Designing a nanobody against a Prevotellaceae YD repeat protein

The site on this target, a Prevotellaceae sequence with two copies of the YD repeat, posed a problem of mixed chemistry. Its strands and loops placed exposed hydrophobic side chains among acidic and basic ones, so a binder had to cover the former without leaving buried charges unpaired.

Target sequence: MTQEELKVEYDKYNTSSIFDSLKESVEAQIIVTEVYKGFYYEIIPYSFLRVGMRKGNPVKQFNRLKSTKNLYFYGFNDKKQIIEVREGCEIENQFDYQFLFYEKDMFKSLIYNNGKILQNVSYCYQKKGNLVDKVLGKGRFGGREEYYFYDEDDKLQKIEVKQYDRIGQEAANLFYTIKYGPDGSIDTITKSTSMYEEIVYTEKKGELYPIKI

Starting nanobody: QVQLVESGGGLVQAGGSLRLSCAASGLTSDFNQDAWFRRAPGKEREFVAAILGAGDSTYYADSVKGRFTISRDHAKNTVSLQMNSLRPEDTAVYYCAATFDDDDKPGKNPHLYDYWGQGTRVTVSA

Numbering is sequential along each chain and follows no antibody scheme. All structures and outcomes here were computed, making them plausible predictions that no experiment has checked. Each step made substitutions in the parent, the best nanobody up to that point.

1. In p.Ser29Gly/p.Asp101Arg, the CDR1 serine had hydrogen-bonded to target Asp165, while the CDR3 aspartate had no stable partner. Predicted affinity increased, and this became the parent. Gly29 only grazed Asp165, and Arg101 lay near the like-charged target Arg144, so the contacts did not explain the gain.

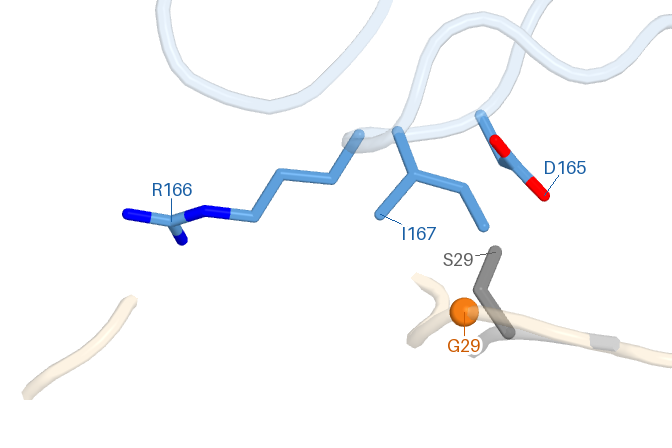
p.Ser29Gly, with the old side chain gray, the new residue orange, and target Asp165, Arg166 and Ile167 blue. Dashes in these pictures mark polar contacts in a single prediction; some don't hold up in repeat predictions, and the text doesn't count them.

2. The CDR3 pair p.Pro110Ala/p.Asp114Glu replaced a proline resting on target Tyr209 and an aspartate salt-bridged to target Lys191. The modelled interface deteriorated sharply, and the parent stayed. The pose shifted, Ala110 lost contact, and Glu114 paired with target Arg144 instead. Either the longer acid or the missing ring may have displaced the loop.

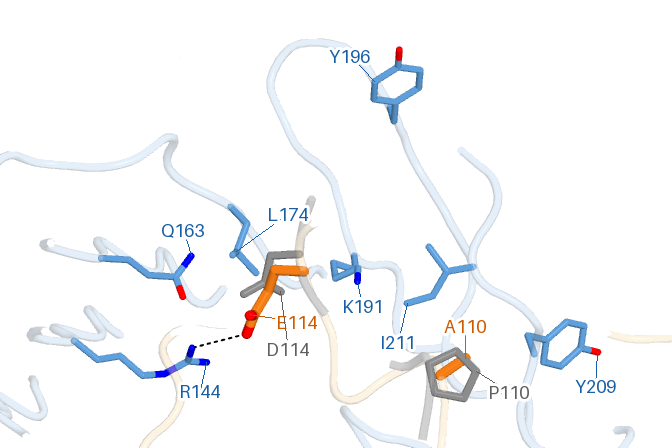
p.Pro110Ala/p.Asp114Glu with target Arg144, Lys191 and Tyr209.

3. Before p.Ala54Gly/p.Arg101Ser, the CDR2 alanine lay against target Phe141 and the arginine near target Arg144. The variant scored below the parent and was dropped. In a shifted pose, binder Gly54 and Asp102 no longer packed against Phe141, a plausible cost that could not be assigned to either substitution.

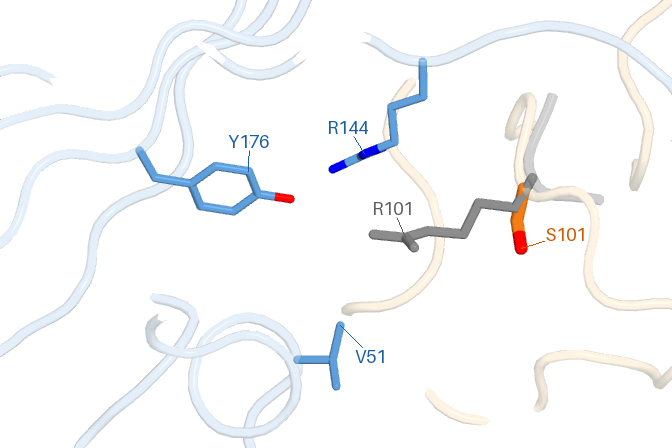
p.Arg101Ser with target Val51, Arg144 and Tyr176.

4. With p.Gly53Tyr, a ring replaced a CDR2 glycine that had brushed target Phe141. Predicted affinity was higher, and the tyrosine was carried forward. It made only glancing contact with target Arg166, too little to explain the result, though replacing glycine may have steadied the loop.

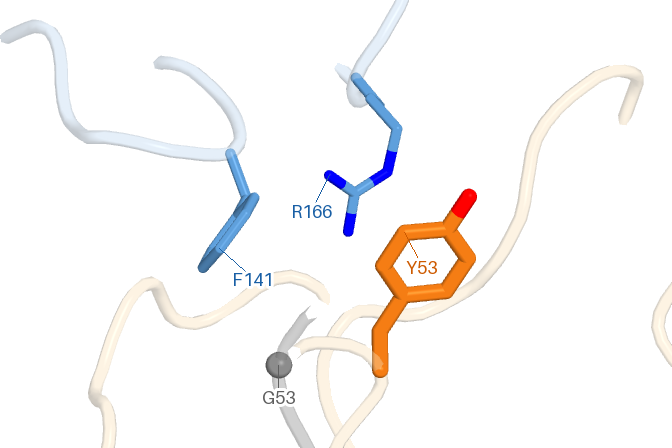
p.Gly53Tyr with target Phe141 and Arg166.

5. Next, p.Tyr53Ile/p.Asp104Ser changed that tyrosine, beside target Arg166, and a CDR3 aspartate hydrogen-bonded to target Asn113 and Gln119. Predicted affinity decreased, and neither was kept. Ile53 packed against target Phe141 and Arg166, but Ser104 lacked the hydrogen bonds, a loss that perhaps outweighed the added packing.

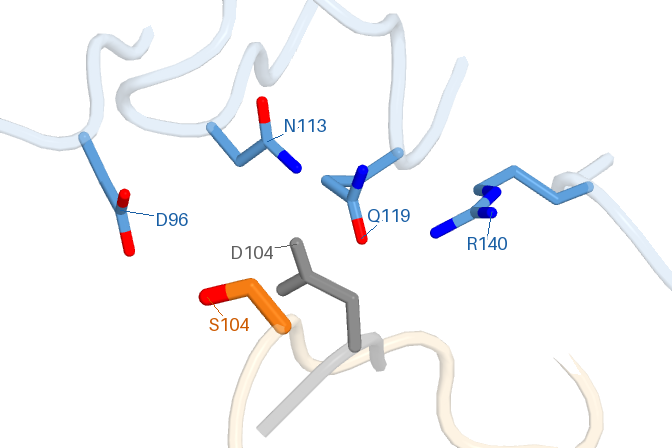
p.Asp104Ser with target Asn113, Gln119 and Arg140.

6. In p.Gly26Arg/p.Tyr115Phe, the CDR1 glycine had no lasting contact, and the CDR3 tyrosine skimmed target Gln163, Ala171 and Ala172. The modelled interface improved, giving a new parent. Phe115 settled onto those residues, binder Val2 gained a backbone hydrogen bond with Ala171, and Arg26 just reached target Asp165. Losing the hydroxyl probably let the ring sit closer, although this step alone could not separate the substitutions.

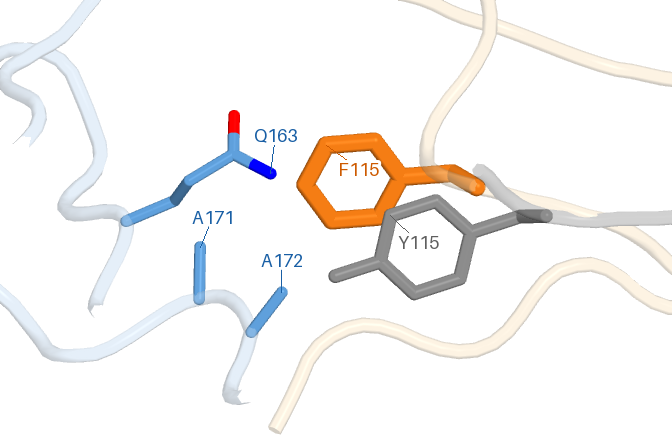
p.Tyr115Phe with target Gln163, Ala171 and Ala172.

7. Within CDR1, p.Gly29Phe/p.Asn32Glu replaced a glycine grazing target Arg166 and an asparagine lying on target Phe141. Predicted affinity was much lower, and the pair was discarded. Phe29 met target Asp165 and Ala171, and Glu32 formed a salt bridge to target Arg140. Binder Asp102 lost its own bridge to that arginine and binder Thr28 lost hydrogen bonds, suggesting that the new contacts displaced more useful ones.

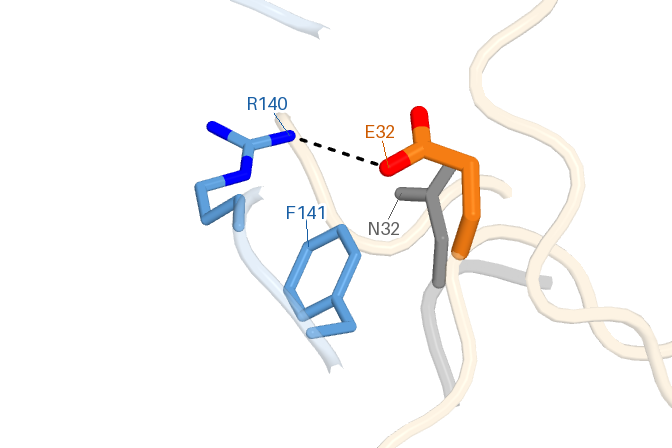
p.Asn32Glu with target Arg140 and Phe141.

8. The threonine in p.Thr28Arg/p.Pro110Thr had hydrogen-bonded CDR1 to target Asp165, Arg166 and Gln169, while the proline touched target Tyr209. This design scored below the parent and was set aside. Arg28 retained only the backbone bond to Arg166, along with some packing, and Thr110 left Tyr209. Either loss could have been responsible.

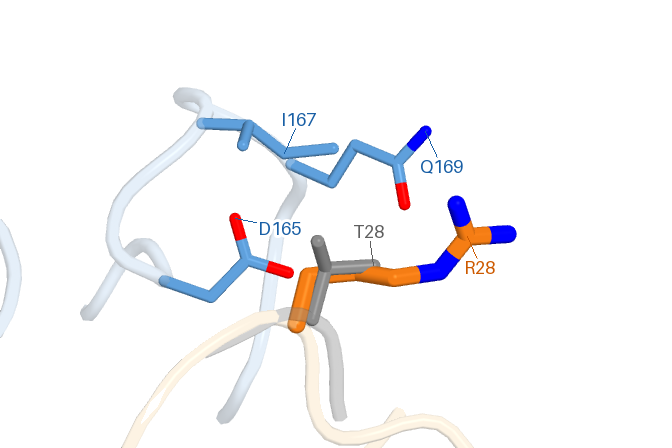
p.Thr28Arg with target Asp165, Ile167 and Gln169.

9. In CDR3, p.Pro106Ala/p.Leu112Thr altered a proline lightly touching target Ile213 and a leucine against target Val51. Predicted affinity was about the same, so the parent remained. Ala106 had no steady partner, and Thr112 still covered Val51, which apparently did not require leucine's bulk.

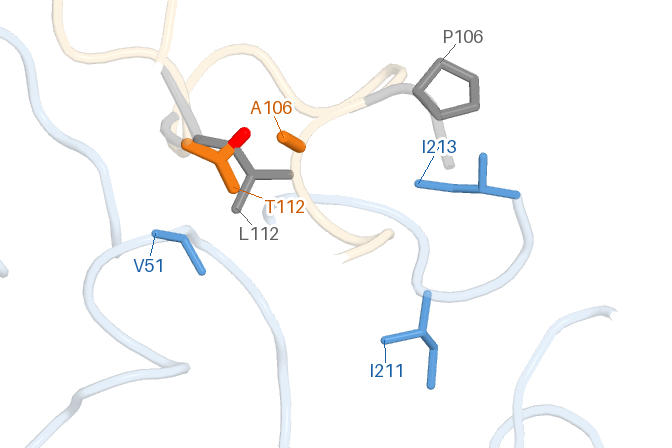
p.Pro106Ala/p.Leu112Thr with target Val51, Ile211 and Ile213.

10. The single substitution p.Pro106Phe enlarged the same residue beside target Ile213. It scored roughly level with the parent and was not adopted. The phenyl ring found no lasting contact, consistent with a peripheral position.

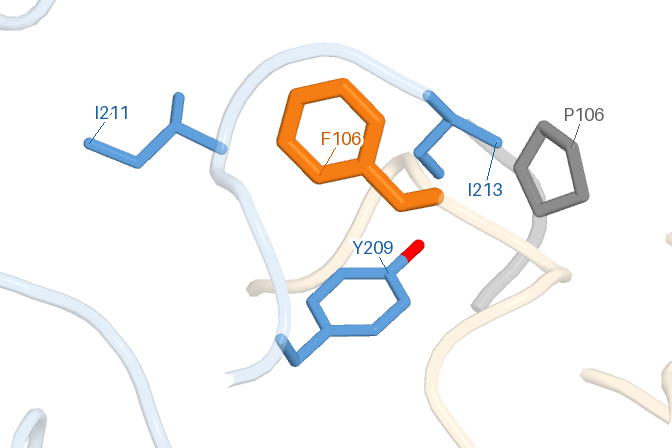
p.Pro106Phe with target Tyr209, Ile211 and Ile213, the old binder overlaid on the new pose.

11. With p.Phe100Trp, an indole replaced the CDR3 ring seated among target Phe141, Asp165 and Ala171. The modelled interface deteriorated, and phenylalanine stayed. Trp100 lost Phe141, and binder Thr28 lost its hydrogen bonds, as though the larger ring had crowded the neighbouring loop.

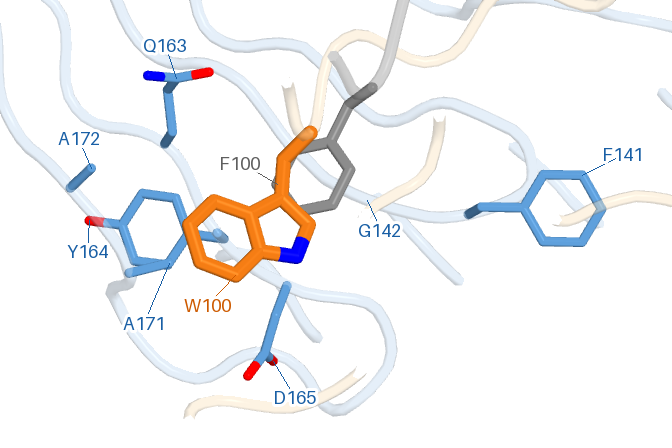
p.Phe100Trp with target Phe141, Asp165 and Ala171.

12. The pair p.Pro106Phe/p.Phe115Tyr changed the proline near target Ile213 and the ring lying on target Gln163, Ala171 and Ala172. Predicted affinity decreased steeply, leaving the parent in place. Phe106 again lacked a partner. Tyr115 hydrogen-bonded to Gln163 but gave up its packing, and binder Val2 lost Ala171. Since p.Pro106Phe alone was neutral, the hydroxyl was the likely cause, being poorly suited to the small nonpolar patch.

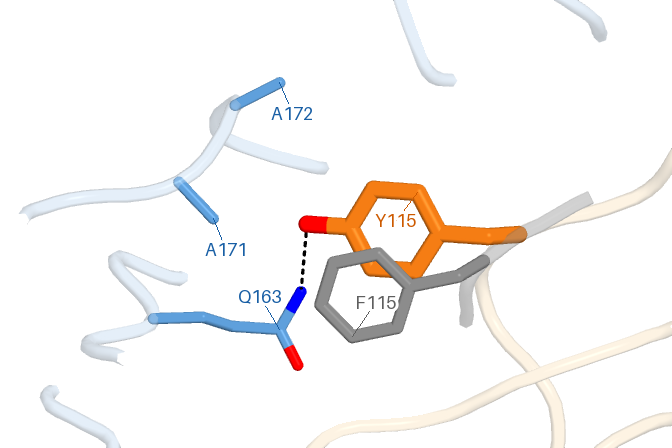
p.Phe115Tyr with target Gln163, Ala171 and Ala172.

13. In p.Thr28Leu/p.Asp114Leu, leucines replaced the threonine bonded to the target's Asp165 loop and the aspartate now bridging target Arg144 and Lys191. Predicted affinity was lower, and both were rejected. Leu28 touched target Asp165 and Leu114 target Gln163 and Leu174, but the hydrogen bonds and salt bridges were gone. New polar contacts from binder Arg26 apparently could not compensate.

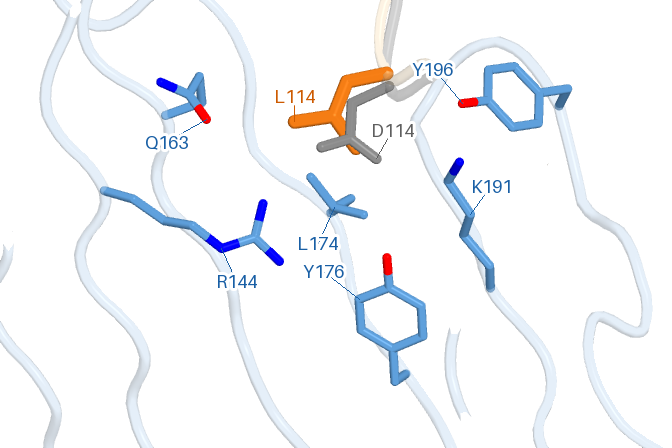
p.Asp114Leu with target Arg144, Gln163, Leu174 and Lys191.

14. The substitution p.Asp102Ser removed a CDR3 carboxylate from a residue that paired with target Arg140 and lay against target Gln119 and Phe141. The variant scored far below the parent and was dropped. Ser102 rested on target Gly139 and Gly142 instead, and binder Thr28 lost its backbone bonds. The acid probably helped position more than its own loop.

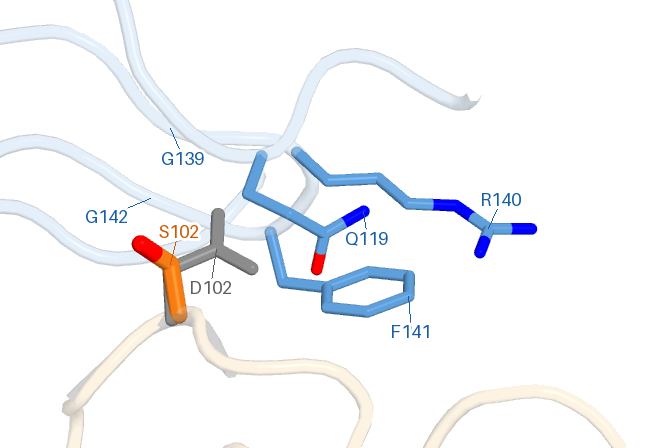
p.Asp102Ser with target Gln119, Arg140 and Phe141, the old binder overlaid on the new pose.

15. Before p.Tyr53Phe/p.Gly107Ala, the tyrosine had come to lie on target Phe141, and the CDR3 glycine had no regular partner. The modelled interface was essentially unchanged, and the parent stood. Phe53 kept the ring contact and Ala107 stayed free, so this hydroxyl seemed dispensable.

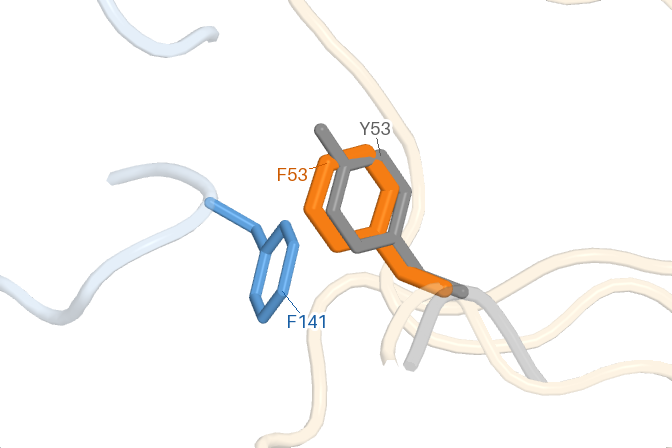
p.Tyr53Phe with target Phe141.

16. With p.Lys105Tyr, an aromatic residue replaced a CDR3 lysine lying along target Glu90. Predicted affinity hardly moved, and lysine was retained. Tyr105 only brushed Glu90, suggesting that this contact contributed little.

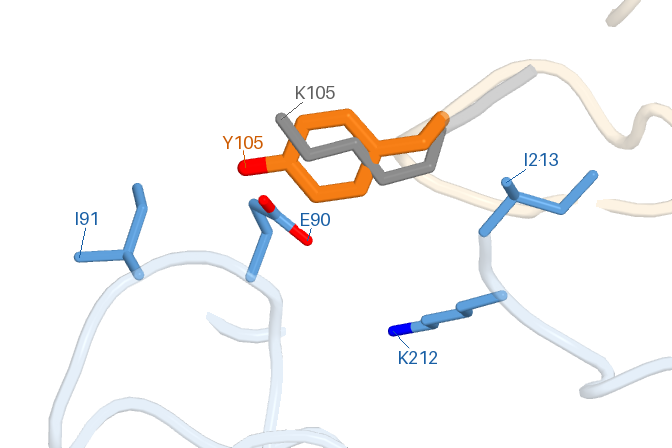
p.Lys105Tyr with target Glu90, Lys212 and Ile213.

17. In p.Thr28Asn, an amide replaced the threonine bonded to target Asp165, Arg166 and Gln169. The design scored on a par with the parent, which was kept. Asn28 preserved those bonds and added a side-chain bond to Asp165. A small polar residue apparently fitted this loop in a way that arginine and leucine had not.

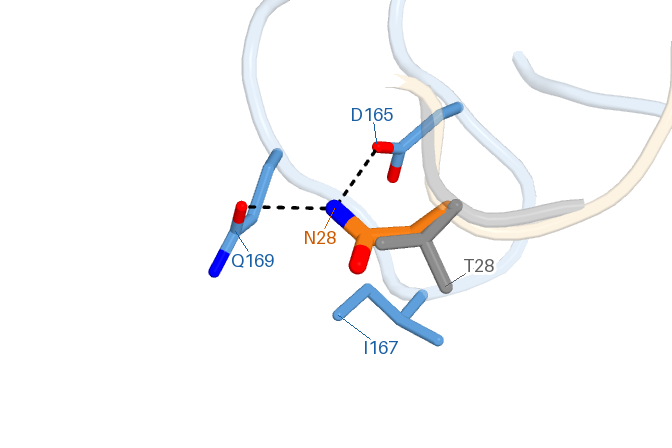
p.Thr28Asn with target Asp165, Ile167 and Gln169.

18. The CDR1 ring changed in p.Phe31His had scarcely reached target Phe141. Predicted affinity decreased greatly, and the substitution was discarded. His31 made no stable contact, the pose shifted, and binder Gln1 and Val2 lost contacts with target Ala172 and Ala171. Direct contact could hardly explain this, so Phe31 may have supported the nanobody's own loop shape.

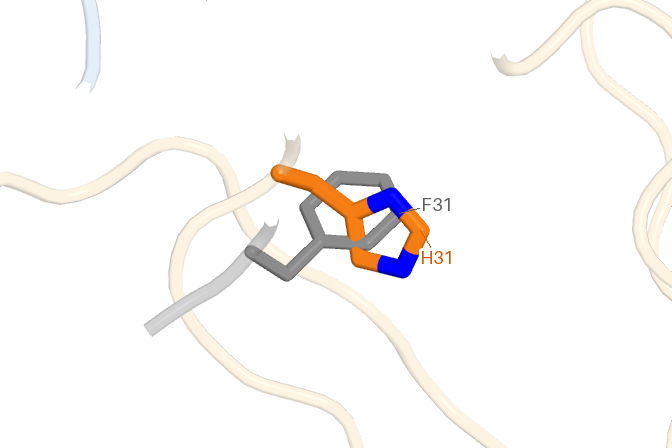
p.Phe31His, with no target residue close enough to be drawn.

The best design overall came from step 6. It carried p.Gly26Arg/p.Ser29Gly/p.Gly53Tyr/p.Asp101Arg/p.Tyr115Phe, scored far above the starting nanobody, and had a confidently predicted interface.

Final sequence: QVQLVESGGGLVQAGGSLRLSCAASRLTGDFNQDAWFRRAPGKEREFVAAILYAGDSTYYADSVKGRFTISRDHAKNTVSLQMNSLRPEDTAVYYCAATFRDDDKPGKNPHLYDFWGQGTRVTVSA

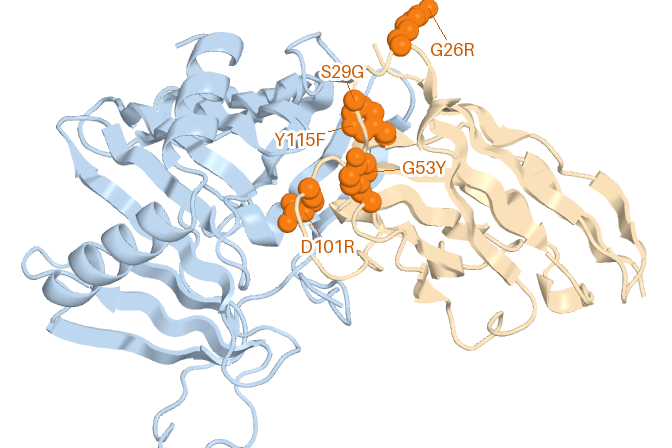
The final complex, with the target pale blue, the binder pale orange, and side chains that differ from the start as orange spheres.

The predictions favored a binder that met the target's basic residues with short acids: Asp102 against target Arg140 and, on less direct evidence, Asp114 between target Arg144 and Lys191. They also favored closely fitted rings, with Phe100 among target Phe141, Asp165 and Ala171, Phe115 on the target's Ala171 and Ala172 patch, and tyrosine or phenylalanine at binder position 53. Binder position 28 suited a small hydrogen-bonding residue, threonine or asparagine, and Phe31 was worth keeping despite its slight contact. Binder positions 105, 106, 107 and 112 tolerated the substitutions tried.

The changes to avoid in the binder were loss of the acid at 102, a larger ring at 100, a hydroxyl on the ring at 115, and histidine at 31. More generally, a new salt bridge or hydrogen bond did not raise predicted affinity when it came at the expense of these established contacts.